Biochemist: The target is a glutathione S-transferase from Alphaproteobacteria: MAKPVLYYCPRTRAETAMWMSEELGGVCDIKIVNLKTGDHKKPEFLKINPMGKVPALTHDGVTVTESAAICVYLADAFADKGFAPALNDPKRGAYYRWTFYAPSCIEPMMLDKLGGVKRENSMAAGYGSEEDVLKSLDVALSAGPYILGDNVTAADIVMGSLLNFATMFGAIEKKGKIADYIDRMTARPAYAKMQEISAKYAADLGYE

The starting minibinder is: MKKIRIDVKNLSFGEIFDLIEEVVRKEFGDDFYDNIDDYIWYARYDKDGNRLIVFRAFKYEDGKVDEATIILKFKKQ

Predicted structure:
Amino acid sequence: MAKPVLYYCPRTRAETAMWMSEELGGVCDIKIVNLKTGDHKKPEFLKINPMGKVPALTHDGVTVTESAAICVYLADAFADKGFAPALNDPKRGAYYRWTFYAPSCIEPMMLDKLGGVKRENSMAAGYGSEEDVLKSLDVALSAGPYILGDNVTAADIVMGSLLNFATMFGAIEKKGKIADYIDRMTARPAYAKMQEISAKYAADLGYE
Amino acid sequence: MKKIRIDVKNLSFGEIFDLIEEVVRKEFGDDFYDNIDDYIWYARYDKDGNRLIVFRAFKYEDGKVDEATIILKFKKQ
């Protein structure tokens, strides 16, 4: 079986996809898309992702973009690793709910918190309010050590990555269940392995 | 390519963005900041446990890439 190819640059959102790959046992081949030399804007990459952004993934003629979609794709492509509920498992509902919640609600809420930017019509915002987001996070993080209970899934890679980022920026306070969850997720061996790989590429390519 | 490193204390979420804008405007000019083509935000810890927030902005012109990199270092408590 051909390995997926992950189009990757260190110190970017592509780290989420690298982390997912390492959770699965290092399943991706890495193709460097160096932002310092403009690789992401060259025709050969734009035909893969017209937005010119990493991460992107190709596998057996399939192209997948968006970090969360890549994580879900990889979890299903390597279903025997147990990072996705079975297609007929009732937990699939919560899996989709929380995997999409991160990029669809949490991230837009963070963007709106940037100083001085106010929405002209708050009723059009799908996430509602920061308070609504925090209430929803309490629900998501109360199911167990992981979003779907006792077992980690791609939803946790997506959510853990975003919450770690959000709390380091101060957009969400790192306390209580959120802190416990982030500490649990970032203590995983695959997270450390992703950091090791990232640091090596960062040193080689001159990234901070 | 210009890297600017700043040691900081206890900035709020909004203050981080305000400082980045101020530094980019001062060091690269208002025209650069107002016409950024692409940007990356990244956060990590360094080997000593200090929190790093990295902002990298790109401006593309005639096949060339201009880059601004701002690194905010928050010393651990």

Structural biologist: Every structure and outcome here comes from comparing computed models of the complex, and none is measured.

Biochemist: What do I40E and W41Y do in the binder's second strand?

Structural biologist: The mutant comes out about level in the prediction and is not kept. E40 largely gives up isoleucine's contact with the target's T12 and L35, while Y41 meets the target's F169 as tryptophan did, so a smaller ring seems enough.

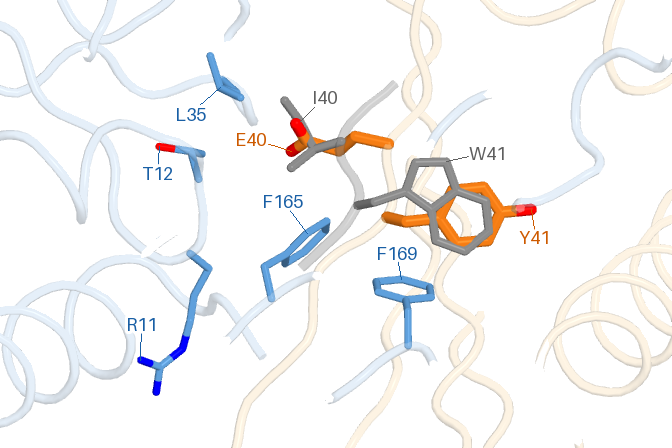
I40E and W41Y, with old side chains gray, new ones orange, and target residues including T12, L35 and F169 blue. In every panel, a dashed line is a polar contact in that particular model; the description keeps to bonds found in a majority of the models.

Biochemist: And R51A with I53Q, in the third strand?

Structural biologist: They are expected to hurt badly. R51 lies against the target's M168 and hydrogen-bonds to its backbone; alanine does neither. Q53 still reaches the target's F169, but brings a polar amide to a greasy surface. Either could be responsible.

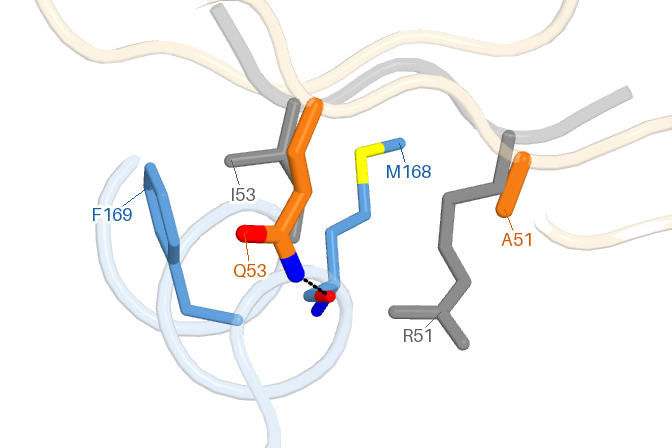
R51A and I53Q beside the target's M168 and F169.

Biochemist: What about A43E and R56K?

Structural biologist: That mutant falls far behind in the prediction. A43 nestles against the target's M168 and F169, whereas glutamate loses F169 and puts a charge by a nonpolar patch. K56 loses arginine's contact with the target's Y207 while staying near the like-charged K36.

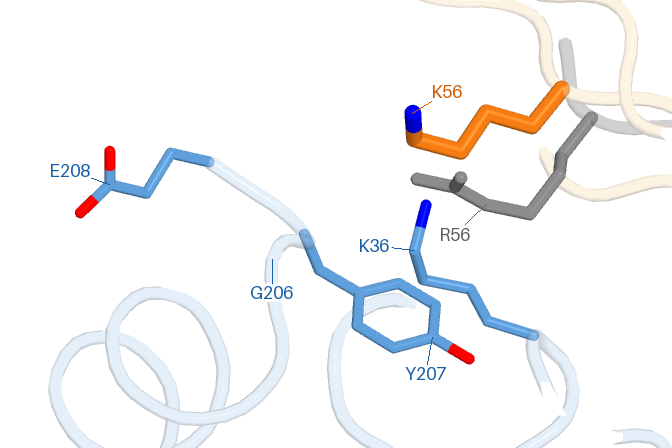
R56K with the target's K36, Y207 and E208.

Biochemist: How do D38N and Y42E fare in the second strand?

Structural biologist: No real difference is predicted, so the starting design remains the incumbent. Position 38 trades a salt bridge with the target's K53 for a hydrogen bond to H40. E42 loses tyrosine's contact with the target's E15 but forms a salt bridge with R11. The binder's K3 and R5 lose their bridges to the target's E208, so gains and losses may cancel.

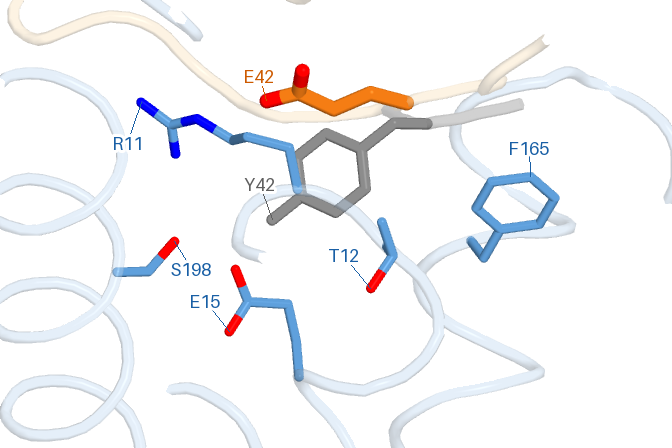
Y42E near the target's R11 and E15.

Biochemist: Suppose we take Y45L and R56Y.

Structural biologist: The prediction puts them far behind. Y45 normally rests on the target's M168, and R56 on its Y207. The mutant cannot be placed reliably on the target, so there are no new contacts to interpret.

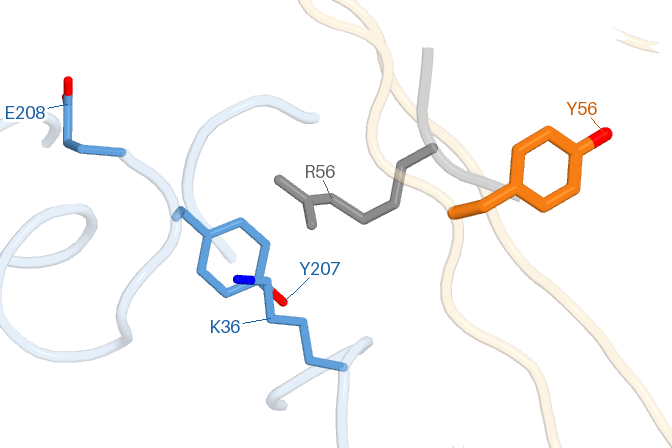
R56Y with the target's K36, Y207 and E208.

Biochemist: What happens with Y42I and R44Q?

Structural biologist: Together they are expected to hurt considerably. I42 keeps the target's R11 but loses E15. Q44 replaces a like-charge encounter with R11 by a hydrogen bond, which sounds attractive, but gives up arginine's bond to the backbone of the target's E208. That bond may matter more than the repulsion.

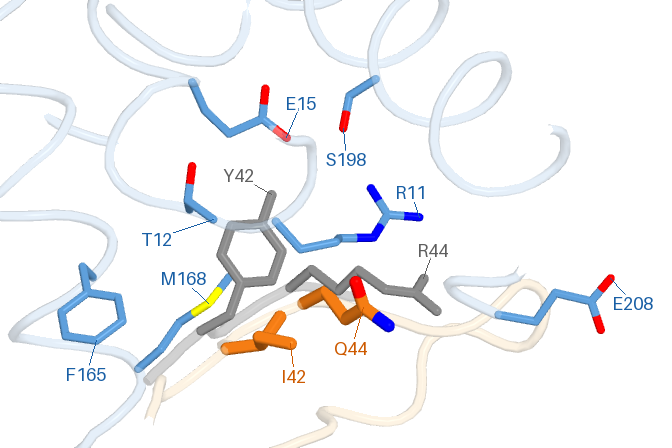
Y42I and R44Q around the target's R11, E15 and E208.

Biochemist: And W41I with F58E?

Structural biologist: It is a predicted draw, and the incumbent stays. I41 still touches the target's F169, suggesting that this position needs no ring. In the third strand, E58 exchanges phenylalanine's contact with the target's L35 for a hydrogen bond to H40.

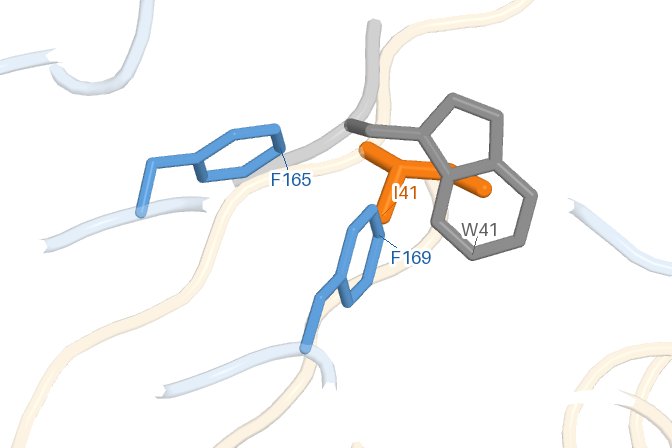
W41I beside the target's F165 and F169.

Biochemist: What of F13I, in the first helix, with R56L?

Structural biologist: The pair comes out far behind in the prediction. F13 spreads across the target's K113, L114 and F169 through A171, which isoleucine might cover poorly, and R56 contacts the target's Y207. With no trustworthy arrangement for the mutant complex, I can't separate the changes.

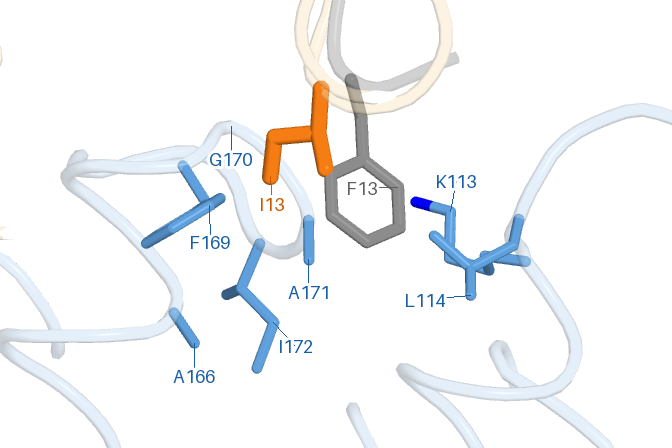
F13I laid onto the earlier design's pose, near the target's L114, F169, G170 and A171.

Biochemist: How about G14K and F58W?

Structural biologist: This mutant comes out ahead in the prediction and becomes the incumbent. In the first helix, K14 only grazes the target's L114, where glycine made no lasting contact. W58 keeps the target's L35 and adds K36 and Y207, while the binder's I40 shifts from the target's T12 and L35 to R11 and Y207. The broader ring is a plausible cause, though it isn't tested alone.

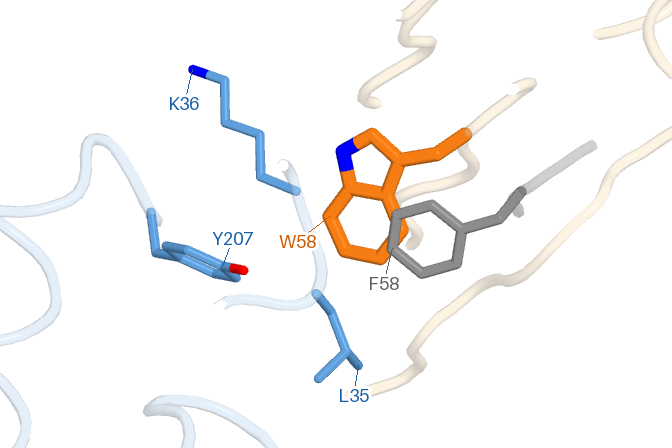
F58W with the target's L35, K36 and Y207.

Biochemist: From there, what do R5Q and R56V do?

Structural biologist: They are expected to hurt severely. In the incumbent, R5 on the first strand forms a salt bridge with the target's E208, and R56 touches the target's Y207 and bonds to the G206 backbone. Valine's side chain cannot hydrogen-bond, but the mutant's placement is too uncertain to show what fails.

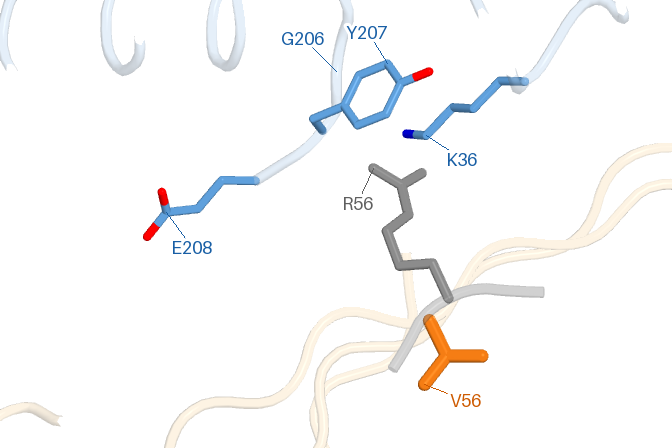
R56V among the target's K36, G206, Y207 and E208.

Biochemist: And K14L with I71V?

Structural biologist: The prediction is essentially unchanged, so neither is kept. L14 settles against the target's L114 more fully than lysine, and V71, in the fourth strand, retains contact with the target's E208. The binder's I16 loses the target's F169, perhaps offsetting any gain.

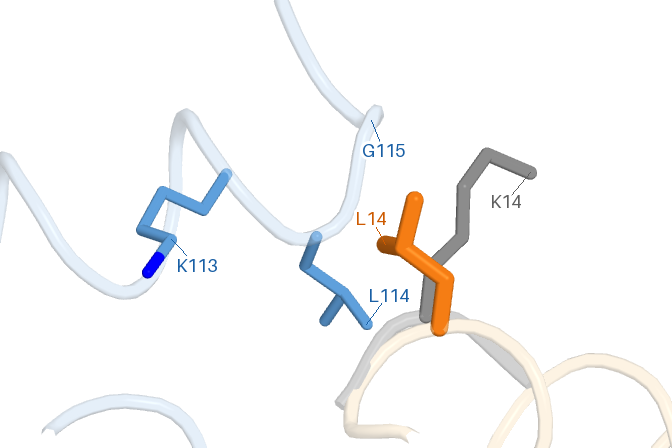
K14L beside the target's K113 and L114.

Biochemist: What about R51Q and V65F?

Structural biologist: They land well behind in the prediction, by a large margin that the local contacts don't explain. Q51 preserves arginine's contact and backbone bond with the target's M168. F65, in the fourth strand, lies against the target's K36 and T37, where valine only brushed K36. Elsewhere, the binder's I40 shifts and R56 loses its backbone bond, so the binder may sit differently.

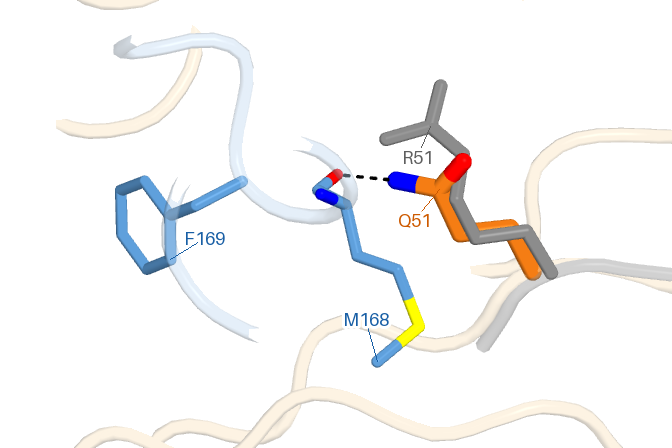
R51Q beside the target's M168 and F169.

Biochemist: How do I40Y and R56K compare with the incumbent?

Structural biologist: They are expected to hurt. Y40 keeps the target's R11 and Y207 and adds a bond to the E208 backbone. K56, however, loses the target's Y207 and the G206 backbone bond, and the binder's R5 loses its salt bridge. Lysine may be a poor substitute for arginine's flat, hydrogen-bonding tip.

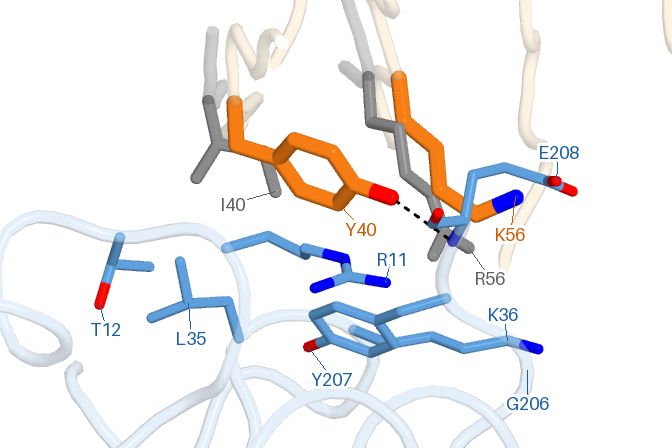
I40Y and R56K near the target's R11, G206, Y207 and E208.

Biochemist: And D38A with R56Q?

Structural biologist: These are expected to help, and both enter the incumbent. A38 gives up a hydrogen bond to the target's H40. Q56 keeps the target's Y207, moves its backbone bond from G206 to E208, and removes the positive charge near K36. The binder's R44 takes over from R5 in bridging to the target's E208, and the binder's D37 and Y60 gain bonds to the target's K41 and G38. A neutral hydrogen-bonding side chain may suit position 56, though A38 could contribute.

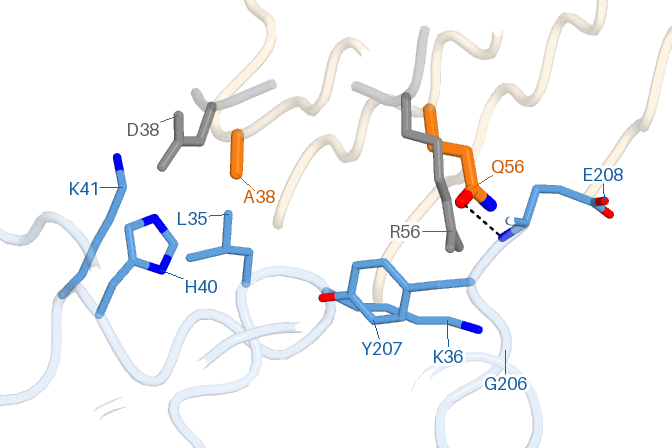
D38A and R56Q near the target's K36, H40, Y207 and E208.

Biochemist: What do F13S and A38D do?

Structural biologist: The mutant comes out behind in the prediction. Serine only skims the target patch around L114 and F169 that phenylalanine covered, and the binder's I16 and F17 also lose F169. D38 recovers its bond to the target's H40, but the binder's D37 loses its bond to K41. I suspect the lost ring, without being able to isolate it.

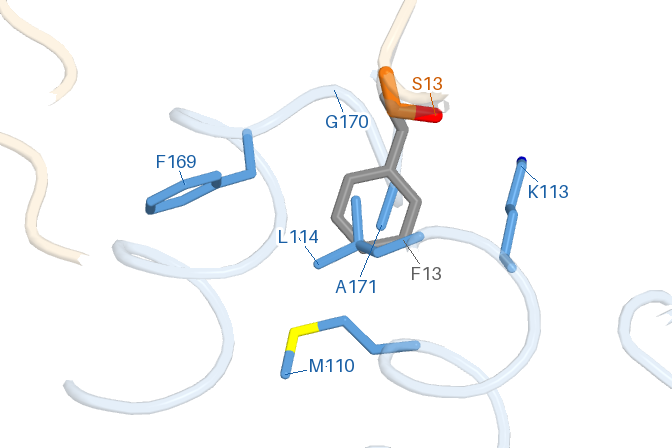
F13S facing the target's L114, F169, G170 and A171.

Biochemist: Which design is best overall?

Structural biologist: The one carrying G14K, F58W, D38A and R56Q. It comes out far ahead of the start, with a confidently predicted interface: MKKIRIDVKNLSFKEIFDLIEEVVRKEFGDDFYDNIDAYIWYARYDKDGNRLIVFQAWKYEDGKVDEATIILKFKKQ

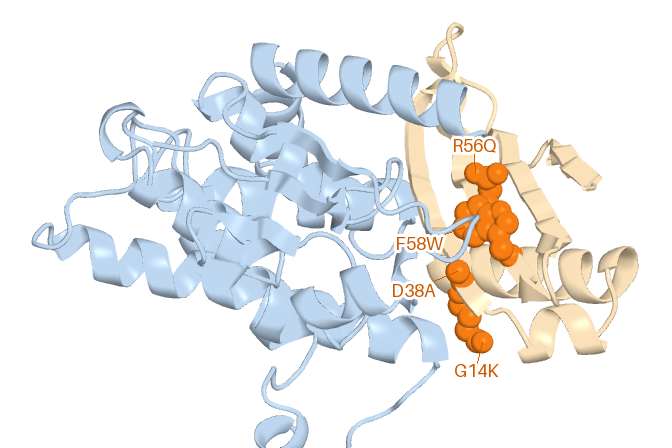
The final complex, with the target pale blue, the binder pale orange, and side chains that differ from the start as orange spheres.

Biochemist: So what does this target want from a binder?

Structural biologist: The predictions favor nonpolar cover over the target's L114, M168 and F169, supplied by the binder's F13, I16, F17, A43, Y45 and I53, with R51 bonding to the M168 backbone. Binder position 41 accepts a ring or isoleucine.

Around the target's L35, K36, Y207 and E208, they favor a broad aromatic at binder position 58, glutamine at 56, and arginine at 44 to engage E208. The binder's Y60 and E67 add contacts with the target's H40 and K36, respectively.

They disfavor mutants that shrink the binder's F13, put charge at 43 or a polar group at 53, replace R44 or R51, or place lysine, tyrosine, leucine or valine at 56. Since every change comes with a partner, each of these preferences remains an inference.